Mutations in a minibinder against the phosphocarrier protein HPr

The target is the bacterial phosphocarrier protein HPr.

Target sequence: MIERELTVTNQLGLHARATARLVQLLSGYGCSATLAAKGREVNAKSIMGVMLLAAGRGTKVLLRVDGEDEQACADAVAALFERGFDENP

Starting sequence of the 68-residue minibinder: SREEEEIVGLVPPADQPRQRRLYRIGKRLERRFFELAAQGKTYDSPEVEEVFDKFDIVVDIRIAIMNQ

The predicted pose of the binder on its target:
Amino acid sequence: MIERELTVTNQLGLHARATARLVQLLSGYGCSATLAAKGREVNAKSIMGVMLLAAGRGTKVLLRVDGEDEQACADAVAALFERGFDENP
Amino acid sequence: SREEEEIVGLVPPADQPRQRRLYRIGKRLERRFFELAAQGKTYDSPEVEEVFDKFDIVVDIRIAIMNQ
Repeated sequence: MIERELTVTNQLGLHARATARLVQLLSGYGCSATLAAKGREVNAKSIMGVMLLAAGRGTKVLLRVDGEDEQACADAVAALFERGFDENP
Repeated sequence: SREEEEIVGLVPPADQPRQRRLYRIGKRLERRFFELAAQGKTYDSPEVEEVFDKFDIVVDIRIAIMNQ
């Protein structure tokens, strides 16, 4: 199990397009994944779940991944956050 | 589903039927997104953009219900 603190850096935050990128990325990994922010913890493989965090720019989120591919999954998710979901900061 | 019941349970009983309908609409949008992705549609295609626009609207309404 890996925990990693990530920061939302794109201007629109975890809106539909950015969340779809995250969920599509995670769909290629077998590990379980949760994202926590603002006192909520949601299934990171659910577009509806993640969007309900309302994580805007500047929000710190906690990623939890657990499974055989957890390290590769955590690294891929961290890289996506670092790129700002390929959107404007 | 368990996710549906957890999310719907976050609002008062009077709002639960509306929240449930919005959750189910969101799940249909999610299925539609993955169908379009399987067809090779990009995030810039009109069909995918429409799904994203509808997702943003549905979730905004659900958050508003949760915060009232």

All structures and binding outcomes here are computer predictions, not measurements.

Trial 1 makes the mutation F52D in helix 3 of the starting design, the initial baseline, and comes out far behind in the prediction. The binder's F52 rests against A16, R17 and A20 on a target helix, whereas the aspartate variant cannot be placed reliably on the target. A short, charged side chain is probably a poor cover for alanine methyl groups.

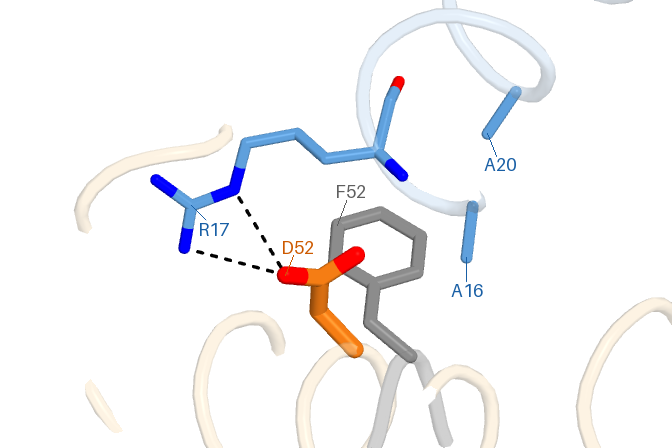
F52D is shown with the old side chain in gray, the new one in orange, and target residues A16, R17 and A20 in blue. Only one of the repeated predictions is pictured each time, with dashes for its possible hydrogen bonds; the text follows the consensus of the predictions, so the two can differ.

Trial 2, F52Q, also falls far behind the baseline in the prediction. Glutamine is longer than aspartate and uncharged, yet again no dependable binding arrangement emerges. This suggests that the trouble goes beyond charge to the loss of a broad nonpolar surface.

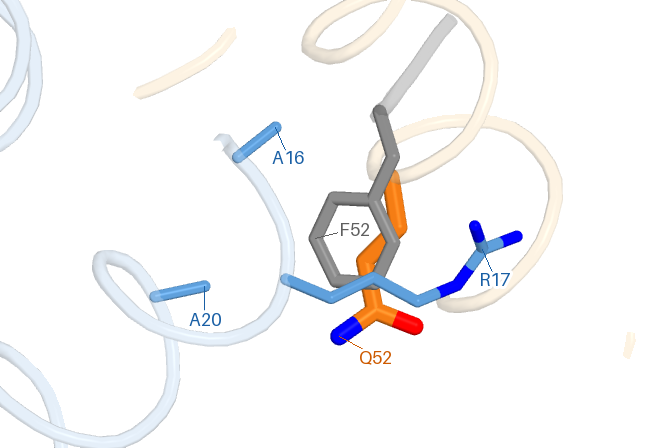
F52Q is shown with target residues A16, R17 and A20.

With F52E in trial 3, the prediction puts the variant far behind. Glutamate still lies against the target's R17 but gives up A16 and A20. Nearby, the binder's Y43 loses its hold on target A20, and its E49 loses a salt bridge to target R17. A charge complementary to arginine appears to be no substitute for the ring.

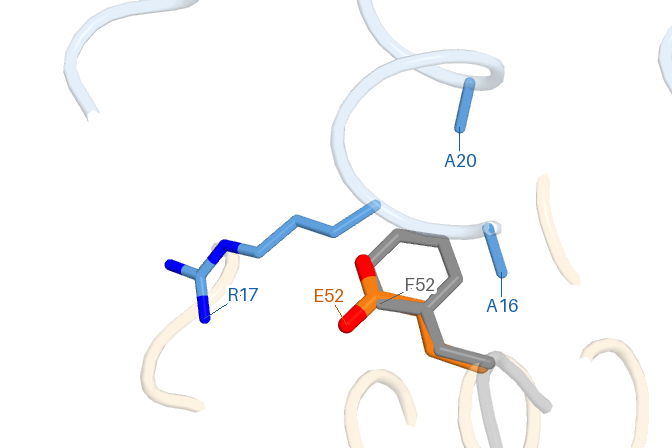
F52E is shown beside the target's A16, R17 and A20.

Trial 4 introduces D56A, one turn along helix 3, and its prediction lands far behind the baseline. The binder's D56 touches target A16 and hydrogen-bonds to its backbone, while alanine only grazes target M51. Contacts from binder helix 1 to the target's S46 and L52 also disappear. Aspartate is well suited to accepting a bond from a backbone amide, and that bond may help align the binder.

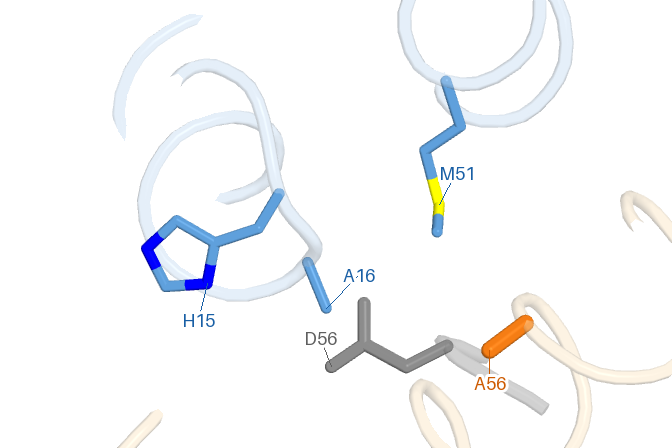
D56A is shown with target residues H15, A16 and M51.

In trial 5, E30L in helix 2 comes out far behind in the prediction. The binder's E30 lies against target I47, which might seem a natural partner for leucine, but the variant has no reliably modelled complex. The original contact does not explain so large a loss.

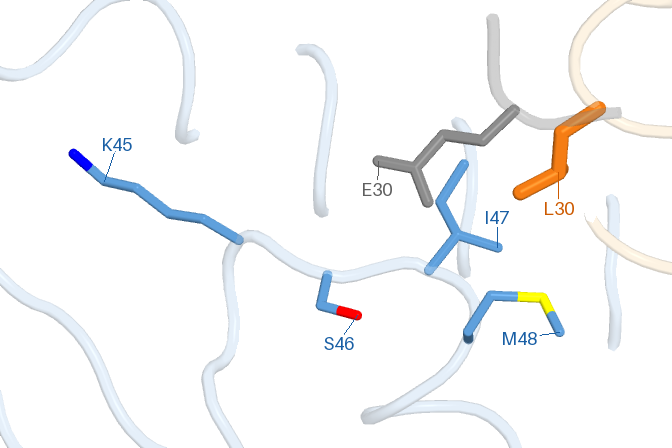
E30L is shown with target residues K45, S46, I47 and M48.

Trial 6 tests A37N, also in helix 2, and the prediction leaves it far behind. The binder's A37 only brushes target Q24, and with asparagine no convincing placement is found. Perhaps there is little room here for a larger, polar group.

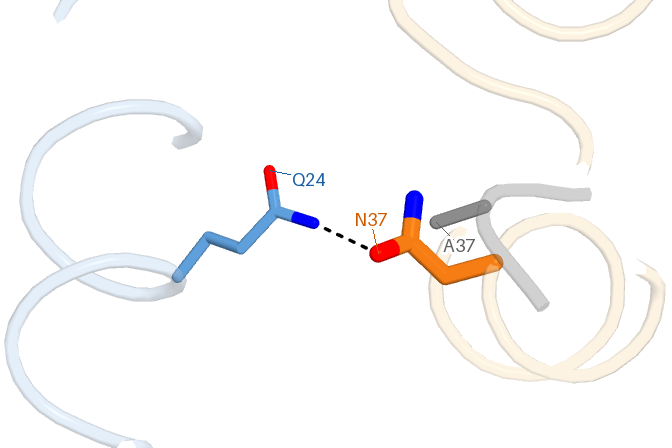
A37N is shown beside the target's Q24.

F52M, in trial 7, ends up far behind the baseline in the prediction. Methionine keeps contact with the target's A16 and A20 and reaches I47, but leaves R17. The binder's Y43 loses hydrogen bonds to target R17 and A20, and its E3 loses one to target S46. Nonpolar character alone seems insufficient, so the flat, rigid shape of phenylalanine probably matters.

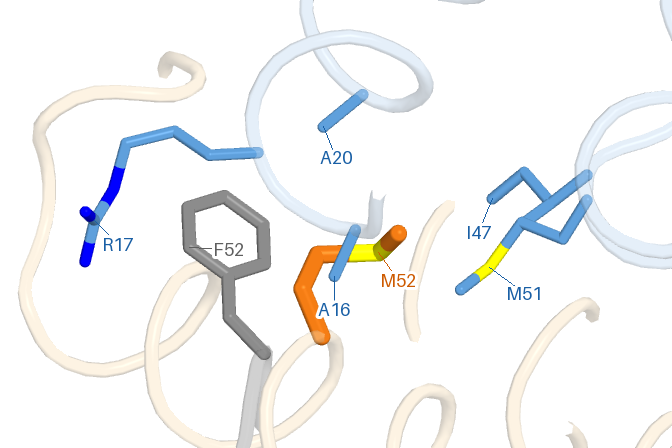
F52M is shown with target residues A16, R17, A20, I47 and M51.

Trial 8 makes F55L in helix 3 and comes out ahead in the prediction. Phenylalanine sits against the target's I47, M48 and M51; leucine keeps both methionines and trades I47 for A16. The binder's F34 now reaches target I47, although its E3 and I7 lose their contacts. The smaller side chain may let the helices settle more comfortably on this nonpolar patch. F55L joins the baseline.

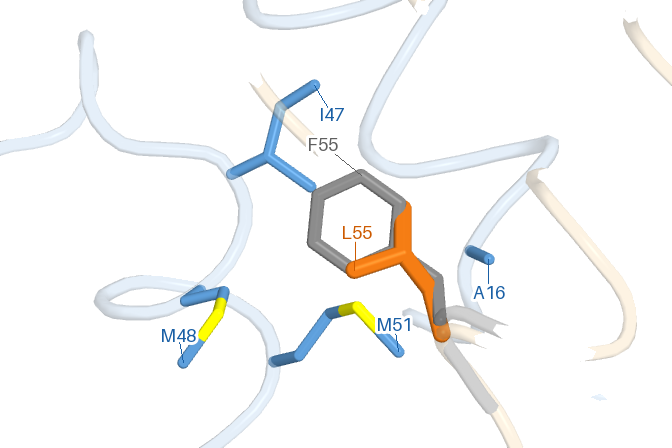
F55L is shown with target residues A16, I47, M48 and M51.

Trial 9 adds F52L, which falls behind the new baseline in the prediction. Leucine touches the target's A16 and R17 but misses A20. The binder's L55 also slips away from target A16 and M51, though its K27 gains target M48. Leucine apparently fills only part of the space that the ring occupies.

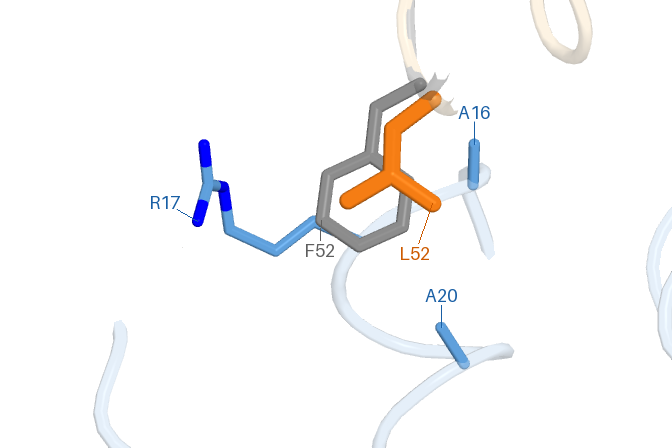
F52L is shown beside the target's A16, R17 and A20.

In trial 10, D44K, in the loop between helices 2 and 3, moves ahead in the prediction. Aspartate makes only marginal contact with target R17, and lysine has no lasting target partner. Elsewhere, the binder's Y23 and K27 gain target M48, and its V59 gains target L52. Meanwhile, binder E30 loses a hydrogen bond to the backbone of target I47, and binder L55 loosens. The mutated residue's own contacts do not explain the gain, which may be indirect. The baseline is now D44K+F55L.

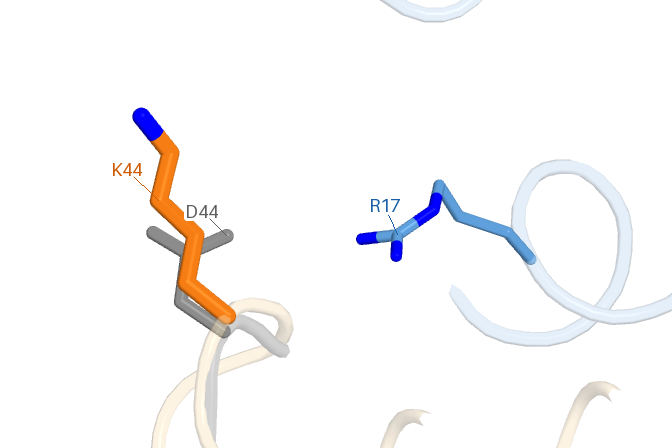
D44K is shown with target residue R17.

Trial 11, L55P, drops far behind in the prediction. The baseline's L55 only skims the target's A16, I47, M48 and M51, yet proline leaves no trustworthy complex. Proline lacks the amide hydrogen that a helix needs, so it probably distorts helix 3 between the binder's F52 and D56.

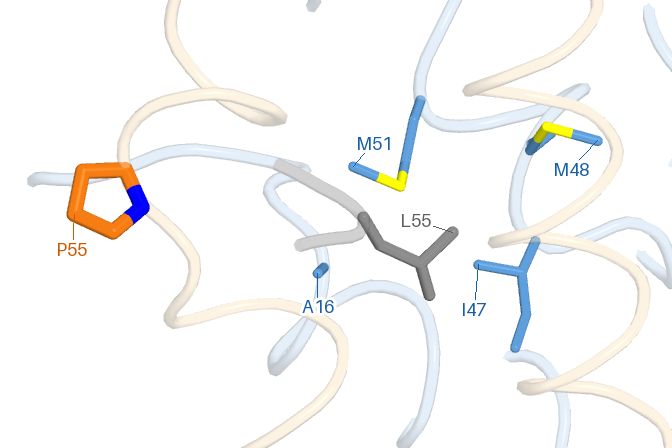
L55P is shown laid onto the earlier design's pose, with target residues A16, I47, M48 and M51.

For D56Y in trial 12, the prediction is far behind the baseline. Tyrosine retains aspartate's contacts with target A16, including the backbone hydrogen bond, and adds a bond to target H15 and packing against H15 and M51. However, the binder's Y43 loses target A20 and its F34 loses target I47. The bulky ring may win local contacts by shifting the rest of the interface. Together with D56A, this suggests that both size and hydrogen bonding matter here.

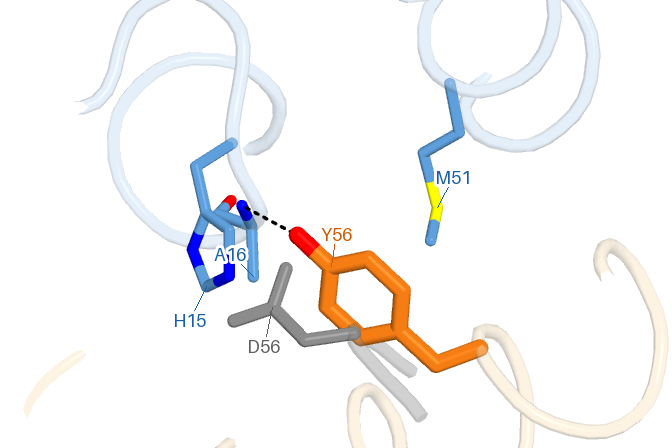
D56Y is shown with target residues H15, A16 and M51.

Trial 13 places Y43W in the binder's loop and comes out far behind in the prediction. Tyrosine lies along the target's R17, A20, R21 and Q24, hydrogen-bonding to Q24 and to the backbone of A20 and R21. Tryptophan gains a backbone bond to R17 but loses those other bonds and the packing against Q24. The binder's Y23 and E30 also lose contact with target M48. The larger ring system plausibly fits this site poorly.

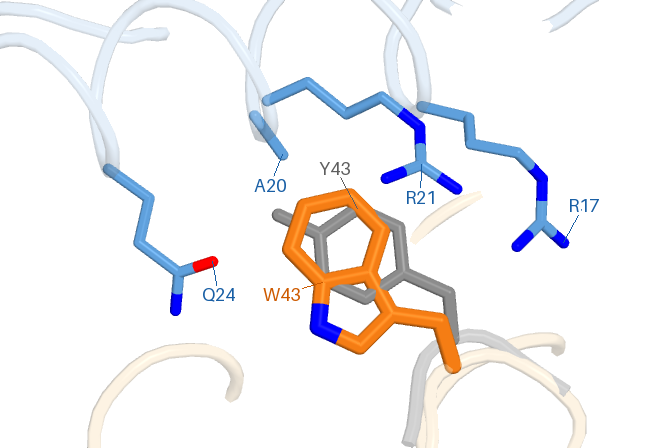
Y43W is shown with target residues R17, A20, R21 and Q24.

Trial 14 shortens a helix 3 side chain with E49D and comes out about level in the prediction. The baseline's E49 hardly reaches target R17, whereas aspartate forms a salt bridge with it. Such a bridge may bring little when water competes for both charges. The mutation is not carried forward.

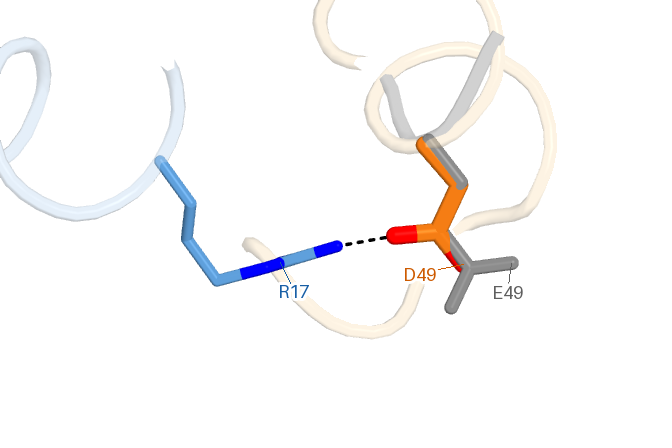
E49D is shown beside the target's R17.

R62M, near the end of helix 3, puts trial 15 ahead in the prediction. Arginine touches target L52, while methionine lies against both M48 and L52. The binder's E3, L10 and L55 also pick up the target's S46, R40 and A16, respectively, although its E30 stops packing against target M48. A flexible, uncharged side chain probably suits this nonpolar patch better than arginine does. R62M enters the baseline.

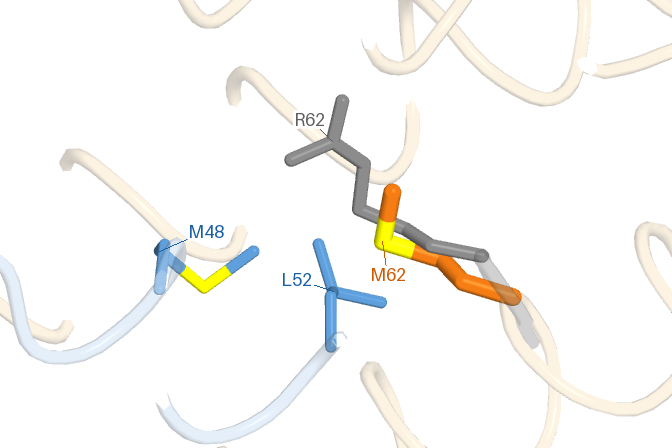
R62M is shown with target residues M48 and L52.

Trial 16, Y43F, is roughly even with the baseline in the prediction. Phenylalanine keeps the packing against the target's R17, A20, R21 and Q24 and the backbone bond to R17. The other hydrogen bonds go with the hydroxyl, and the binder's E49 gains a salt bridge to target R17. Read beside Y43W, this suggests that ring size and fit matter more than the hydroxyl. The baseline keeps Y43.

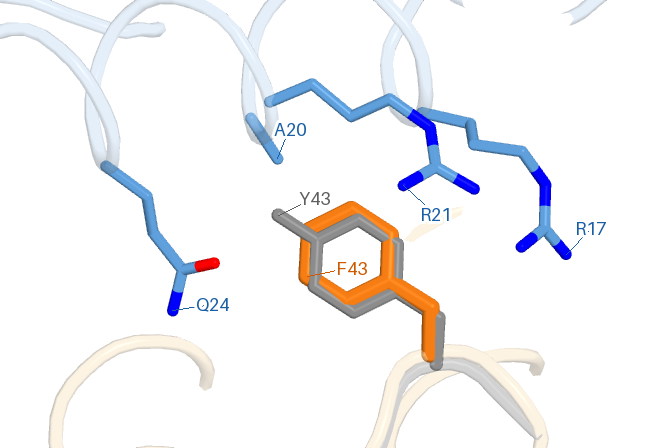
Y43F is shown beside the target's R17, A20, R21 and Q24.

The best design overall is D44K+F55L+R62M, from trial 15. It comes out far ahead of the start in the prediction, and its interface is modelled with confidence.

Final sequence: SREEEEIVGLVPPADQPRQRRLYRIGKRLERRFFELAAQGKTYKSPEVEEVFDKLDIVVDIMIAIMNQ

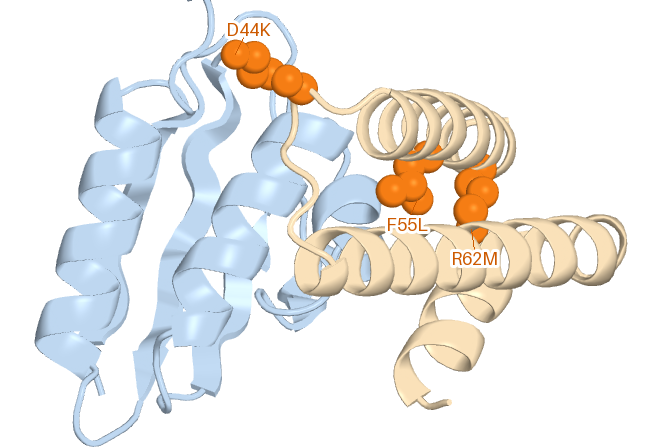
The whole final complex is shown with the target in pale blue, the binder in pale orange, and the side chains changed by D44K+F55L+R62M as orange spheres.

Against HPr, the predictions favor a binder that covers two helical surfaces. On the one running from target A16 to Q24, they favor phenylalanine at binder position 52, tyrosine or phenylalanine at 43, and a compact aspartate at 56 to bond with the target backbone. On the nonpolar patch of target I47, M48, M51 and L52, they favor leucine at binder position 55 and methionine at 62, alongside the existing F34 and V59. Lysine is preferred to aspartate at binder position 44 for no clear structural reason, and either acidic residue serves at 49.

Within the binder, the predictions argue against polar or aliphatic replacements for F52, tryptophan at 43, alanine or tyrosine at 56, and proline at 55. They also favor keeping E30 over leucine and A37 over asparagine.